The target is the cell division protein ZapA from Immundisolibacter.

Target sequence: MSRDTGGVAVRVLEREYVIAASGEQRDAVLASADYLNERLRELRRGGRVVGNDRLLVLVALNVVNELLQERSTRLDRSAALERLSALEGRLTAALRTLEPTPHSG

Starting nanobody sequence: EVQLVESGGGLVQPGGSLTLSCAASGFTFRLYAMAWYRQAPGKKRELVAYINTLGSTKYMKSVKGRFTISRDNAKNSVYLQMNSLRAEDTAVYYCAAGLLFFLPDYWGQGTLVTVSS

The two are predicted to dock like this:
């Protein structure tokens, strides 16, 4: 039980979170929140995705996939290619279900 | 208003080189993955190359080693250097931008590349 966390406050999609972090980690936490928020705002601005949970999941998946691409470029490229193909199919299907279009016939 | 404006297409002989450019405006360029697609007459549009926001690149097999995608975030531009061009590279080339790298949000109008003797 700690009463004195010395946390870093960040705001993501209108919610505030206090992240336990050392003074040396503060700039990294703030930069991470900024990185995330820029993408969330841009995705929301485009209007194709509605709902904070969906926005967070899609941005998180995109960030993780870019990380995996970076690691794959350095270590193992073949597994990343298969993951990208599978993810492309899933994202295409997910965005189709997010479009508010009437069912035909 | 979002715009992607391709340039640099033209007629070139087999074995030649071209550099395609795409100038972007109306969105925060550095946050988007950028890609080049192409569509030959009677064929489906296909991904040629992409570059993510961290600079990692991927290429279709038939162009790997011959084409290079690059980006310049200060100029809001993406480039495709095409070397050792072949007749089968003839197509309309499209610049595309996507915040989620698999799903382009924006497309350019296209620039024609013709590889012929």
């Amino acid at each position: 039980m700690s009463r004195d966390t010395g946390g870093v406050a960040v705001r993501v999609l209108e919610r505030e979170y206090v992240i336990a972090a050392s003074g040396e980690q503060r700039d990294a936490v703030l930069a991470s929140a900024d990185y995330l928020n820029e993408r969330l705002r841009e995705l929301r601005r485009g209007g194709r995705v509605v709902g904070n949970d969906r926005l967070l999941v899609l941005v998180a998946l995109n960030v993780v996939n870019e990380l995996l691409q970076e690691r794959s470029t350095r270590l193992d490229r073949s597994a990343a290619l298969e993951r990208l193909s599978a993810l492309e199919g899933r994202l295409t299907a997910a965005l189709r279900t997010l479009e508010p279009t009437p069912h035909s016939g | 208003e979002v715009q992607l404006v391709e340039s640099g297409g033209g007629l070139v002989q087999p074995g030649g080189s071209l550099t395609l450019s795409c100038a972007a405006s109306g969105f925060t360029f550095r946050l988007y993955a950028m890609a080049w697609y192409r569509q030959a007459p009677g064929k489906k549009r296909e991904l040629v190359a992409y570059i993510n926001t961290l600079g990692s690149t991927k290429y279709m097999k038939s162009v790997k080693g011959r084409f290079t995608i690059s980006r310049d975030n200060a100029k809001n531009s993406v480039y495709l250097q095409m070397n050792s061009l072949r007749a089968e590279d003839t197509a309309v080339y499209y610049c595309a931008a996507g915040l989620l790298f698999f799903l382009p949000d924006y497309w350019g109008q296209g620039t024609l590349v013709t590889v012929s003797s």

All structures and binding outcomes here are computational predictions, and none has been measured.

## Candidate 1: F27Y/N52K

In the nanobody, F27 of CDR1 grazes ZapA's E42 and R45, while N52 of CDR2 rests against ZapA's E66 and hydrogen-bonds to Q69. F27Y/N52K is predicted to bind more weakly than the parent, here the starting design. No reliable pose emerges. Lysine may be too long to replace asparagine's hydrogen bond, though either mutation could be responsible.

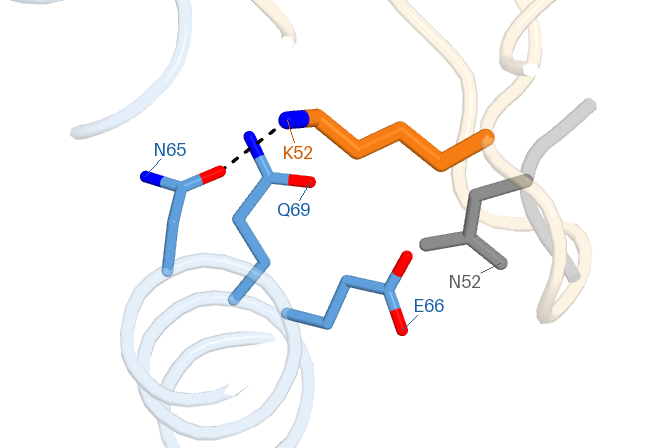
N52K beside ZapA's N65, E66 and Q69, with the old side chain gray, the new one orange and target residues blue. Here and below, any dashes link polar atoms that lie close in one sampled model; the text counts only contacts that most of the models share.

## Candidate 2: T28N/N52Q

T28N/N52Q changes a threonine that brushes the target's E42 and lengthens the amide that bonds to its Q69. Predicted affinity decreases, and the new contacts are uncertain. Glutamine keeps asparagine's chemistry, so reach may matter at position 52.

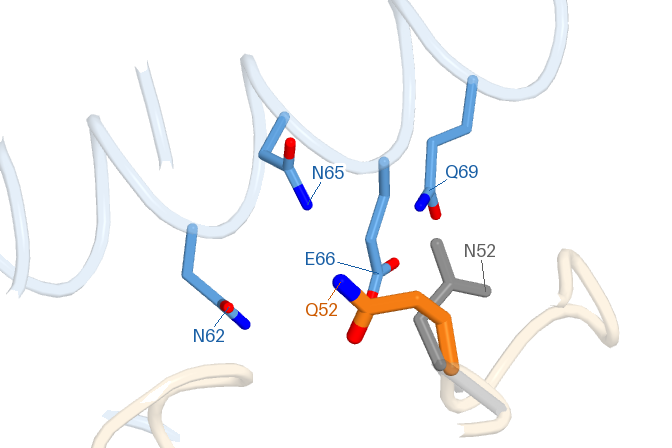
N52Q with ZapA's N62, N65, E66 and Q69.

## Candidate 3: G26Q/L100S

G26Q/L100S alters a glycine just within reach of ZapA's R45 and a CDR3 leucine nestled against its L43, L58 and N62. The candidate comes out far behind in the prediction, with no dependable pose. The likelier cause is that small, polar serine cannot cover the target's leucines.

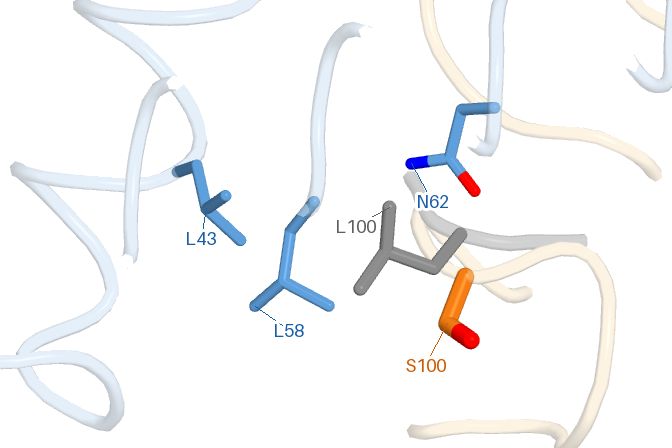
L100S with ZapA's L43, L58 and N62.

## Candidate 4: R30N/D105Y

The binder's R30 and D105 form salt bridges with the target's E38 and R48, respectively. R30N/D105Y is predicted to destabilize the complex. Its geometry is unresolved, but neither neutral replacement can form an ion pair, which plausibly explains the loss.

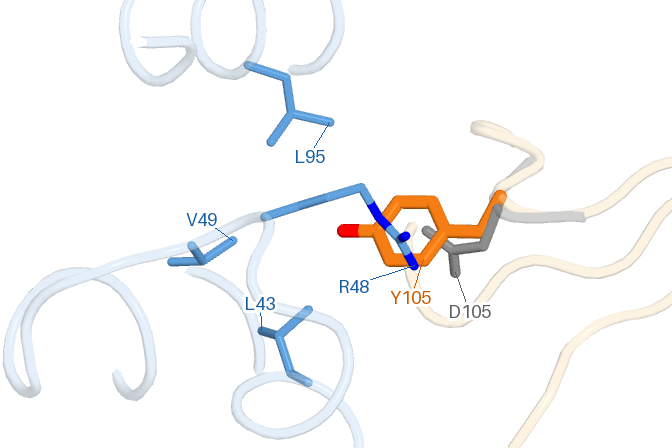
D105Y laid onto the parent's pose, near ZapA's L43, R48 and V49.

## Candidate 5: Y50F/D105E

Y50F/D105E removes the hydroxyl that bonds to ZapA's Q69 and extends the acid paired with its R48. Predicted affinity is essentially unchanged, and the parent stays. Both new side chains only skim those partners, and the binder's T53 loses its backbone hydrogen bond to the target's E66. These interactions appear dispensable here.

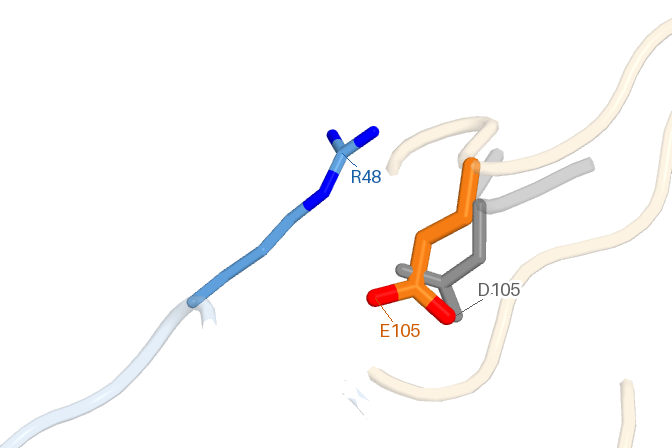
D105E beside ZapA's R48.

## Candidate 6: N52H/L103G

N52H/L103G replaces the asparagine facing the target's E66 and Q69, along with a CDR3 leucine that has no lasting contact. The pair is predicted to impair binding, and the nanobody cannot be placed with confidence. Lysine, glutamine and histidine at position 52 all accompany losses, suggesting that compact asparagine fits best, although none is tested alone.

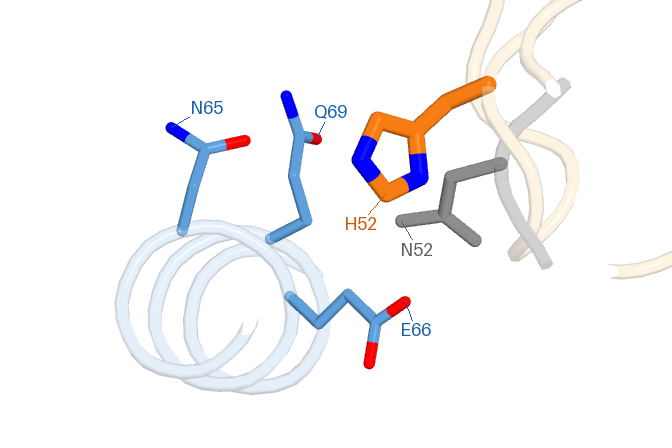
N52H with ZapA's N65, E66 and Q69.

## Candidate 7: T53E/L103G

The binder's T53 lies against ZapA's E66 and bonds to it through both backbone and side chain, whereas its L103 has no steady partner. T53E/L103G comes out level in the prediction and is not kept.

The new E53 forms a salt bridge with the target's R39 but sits near its like-charged E66, so attraction and repulsion may cancel. The pose shifts: the binder's F102 meets ZapA's L58 in place of L100, and its N52 loses the bond to ZapA's Q69.

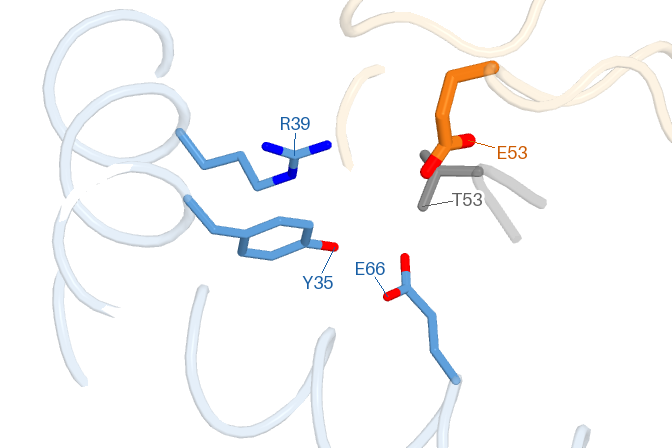
T53E with ZapA's Y35, R39 and E66.

## Candidate 8: L54I/Y106L

L54I/Y106L reshapes a leucine resting on the target's E66 and replaces a tyrosine bonded to its R45. Binding is predicted to be weaker, with no trustworthy pose. Leucine cannot supply tyrosine's hydrogen bond, and isoleucine's branch near the backbone may also fit poorly.

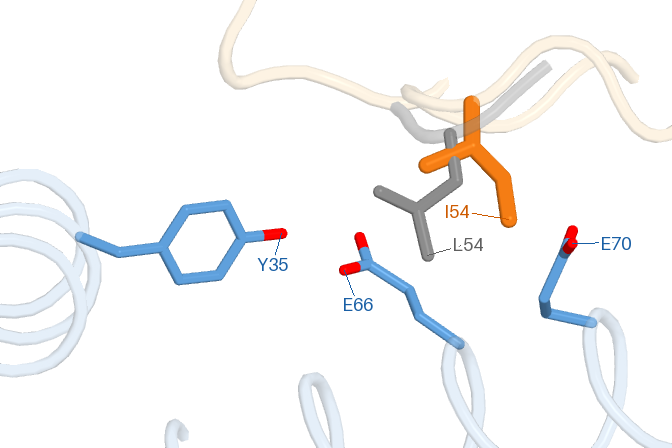
L54I with ZapA's Y35, E66 and E70.

## Candidate 9: R30I/Y50F

R30I/Y50F removes the charge paired with ZapA's E38 and the hydroxyl bonded to its Q69. Predicted affinity decreases sharply, leaving the contacts undetermined. Because Y50F is tolerated in candidate 5, suspicion falls on the loss of the binder's R30, though the mutations may compound each other.

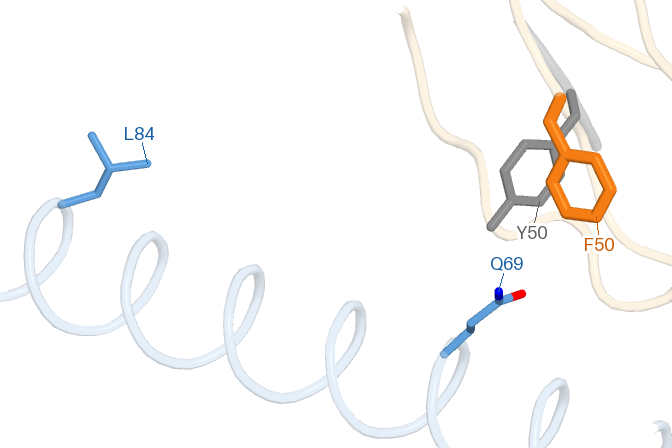
Y50F with ZapA's Q69 and L84.

## Candidate 10: Y32W/S56R

The binder's Y32 leans on and hydrogen-bonds to the target's E42, while its S56 lightly contacts the target's Q69, E70 and T73. Y32W/S56R comes out behind in the prediction. No pose is secure enough to show why, but tryptophan lacks tyrosine's hydroxyl, and both replacements need more room.

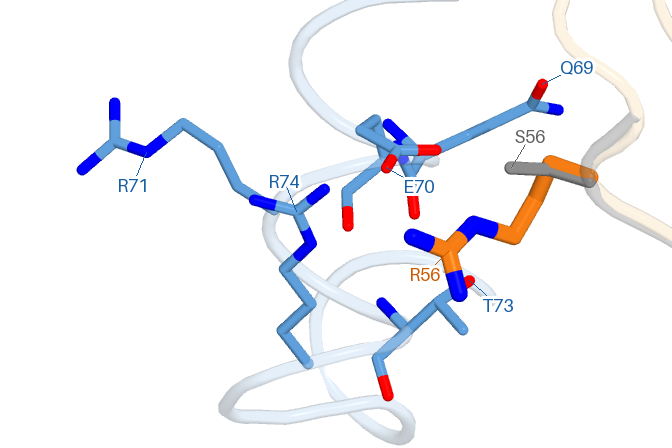
S56R laid onto the parent's pose, near ZapA's Q69, E70, T73 and R74.

## Candidate 11: R30P/L99Q

R30P/L99Q replaces the arginine paired with ZapA's E38 and a CDR3 leucine that covers its E42 and L43, with a backbone bond to its N62. The mutations are predicted to destabilize the complex, and no clear binding mode remains. Losing the salt bridge, constraining CDR1 and making a hydrophobic contact polar could each contribute.

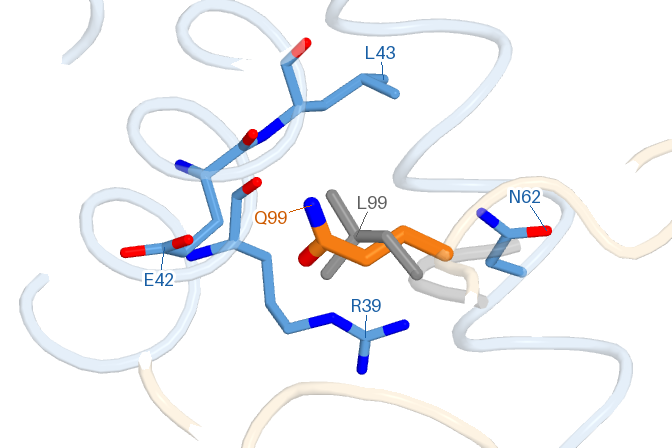
L99Q with ZapA's R39, E42, L43 and N62.

## Candidate 12: T53W/S56Q

T53W/S56Q enlarges two CDR2 residues, the threonine bonded to the target's E66 and the serine bordering its Q69, E70 and T73. This candidate is predicted to bind far more weakly. Its placement is uncertain, but crowding against the helix, particularly by tryptophan, is a reasonable inference.

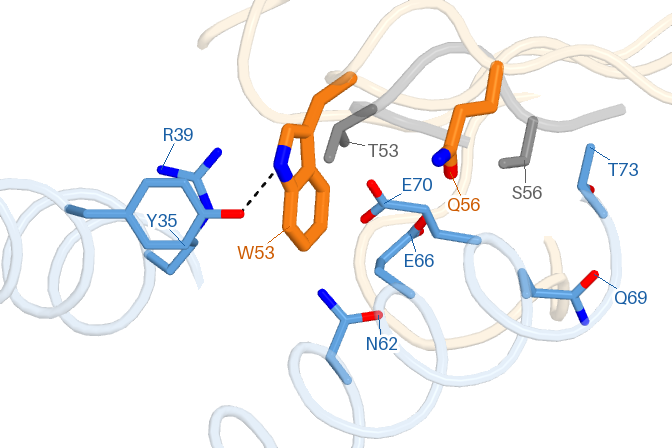
T53W/S56Q with ZapA residues including R39, E66, Q69, E70 and T73.

## Candidate 13: T53S/K58R

T53S/K58R trims a methyl group from the threonine on ZapA's E66 and replaces a CDR2 lysine with no stable contact. Predicted affinity increases, and this candidate becomes the parent.

The binder's S53 keeps a hydrogen bond to the target's E66, and its R58 just reaches the target's Q69. Serine may retain the useful hydroxyl while letting the loop settle more easily, but these modest contact changes do not reveal which mutation helps.

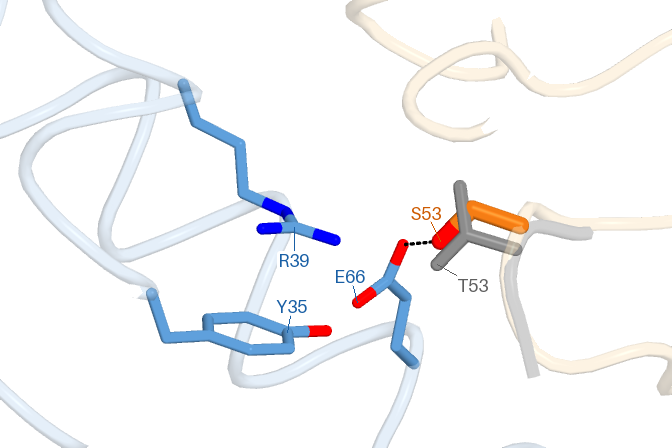
T53S with ZapA's Y35, R39 and E66.

## Candidate 14: G98Q/F101W

In CDR3, G98 has no persistent contact, and F101 lies against the target's N62 and N65. G98Q/F101W is predicted to bind more tightly, and both mutations carry forward.

The new W101 also reaches ZapA's L61 and makes a backbone bond to its N62, while the binder's Q98 finds no steady partner. The binder's L103 and the backbone of P104 now engage ZapA's R48, although its T28 and Y50 lose bonds to ZapA's E42 and Q69. Broader CDR3 contact probably outweighs those losses.

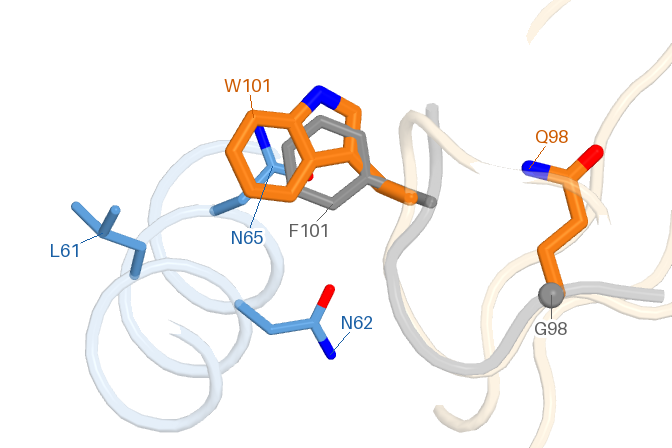
G98Q/F101W with ZapA's L61, N62 and N65.

## Candidate 15: W101P/L103E

W101P/L103E replaces the tryptophan spanning the target's L61, N62 and N65 and the leucine against its R48. Together the mutations are predicted to improve binding, giving a new parent.

P101 sits against ZapA's L58 and L61 with a backbone bond to N65, and E103 makes no consistent contact. The binder's T28 and Y50 regain their hydrogen bonds. Meanwhile, its L100 leaves ZapA's L58 and N62, and its P104 releases ZapA's R48. Proline may stiffen the loop while covering hydrophobic surface, but its effect cannot be separated from glutamate's.

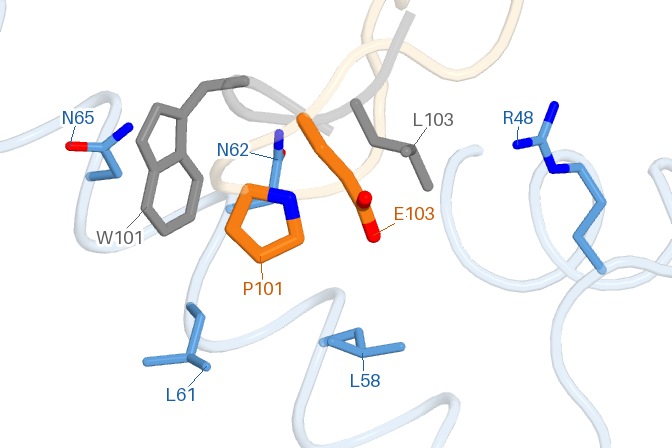
W101P/L103E with ZapA's R48, L58, L61, N62 and N65.

## Candidate 16: Y50D/L99E

Y50D/L99E puts acids in place of the tyrosine bonded to ZapA's Q69 and the leucine against its R39, E42 and L43. The complex is predicted to be strongly destabilized, so the parent stands.

D50 has no steady contact, and neighboring CDR2 residues lose hydrogen bonds to the target's E70 and T73 while gaining others. E99 still touches the target's L43 and bonds to its backbone, but a charge beside that leucine and the acidic E42 is probably costly.

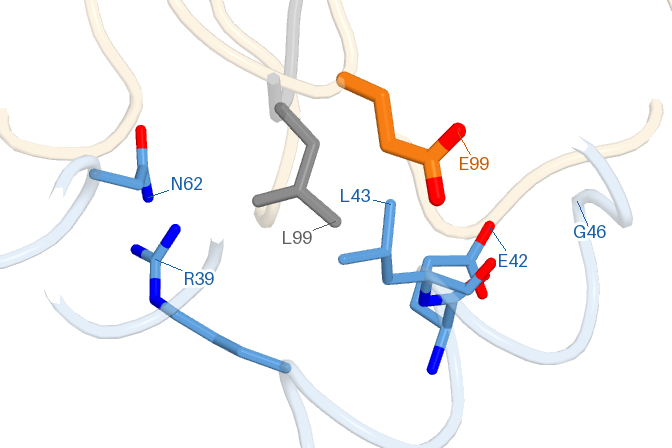
L99E with ZapA's R39, E42, L43, G46 and N62.

## What the predictions favor

Candidate 15 is the best design, predicted to bind far more tightly than the start. It carries T53S/K58R/G98Q/F101P/L103E.

Final sequence: EVQLVESGGGLVQPGGSLTLSCAASGFTFRLYAMAWYRQAPGKKRELVAYINSLGSTRYMKSVKGRFTISRDNAKNSVYLQMNSLRAEDTAVYYCAAQLLPFEPDYWGQGTLVTVSS

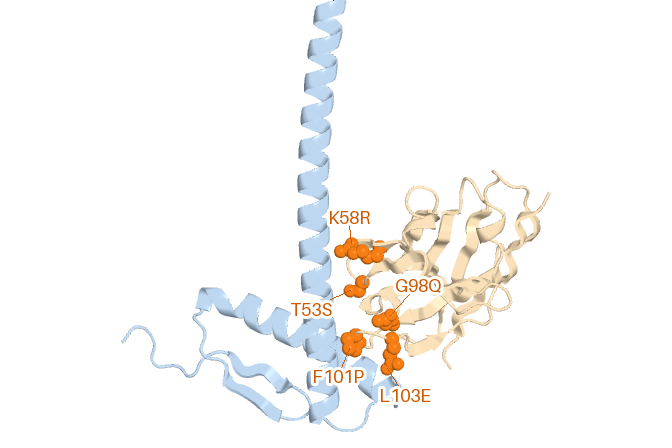
The final complex, with ZapA pale blue, the nanobody pale orange and side chains that differ from the start as orange spheres.

The predictions favor a nonpolar CDR3 segment, with L99, L100 and P101 covering ZapA's L43, L58 and L61 and offering backbone bonds to its N62 and N65. Position 101 need not be aromatic.

Polar contacts flank this patch. In CDR1, R30 pairs with the target's E38, while T28 and Y32 bond to its E42. In CDR2, compact N52, S53 and S56, supported by Y50 and R58, bond along the target helix from E66 to T73.

Although the mutations come in pairs, the predictions argue against polar or charged side chains at binder positions 99 and 100, larger ones at 52 and 56, a bulky aromatic at 53, and losing the arginine at 30.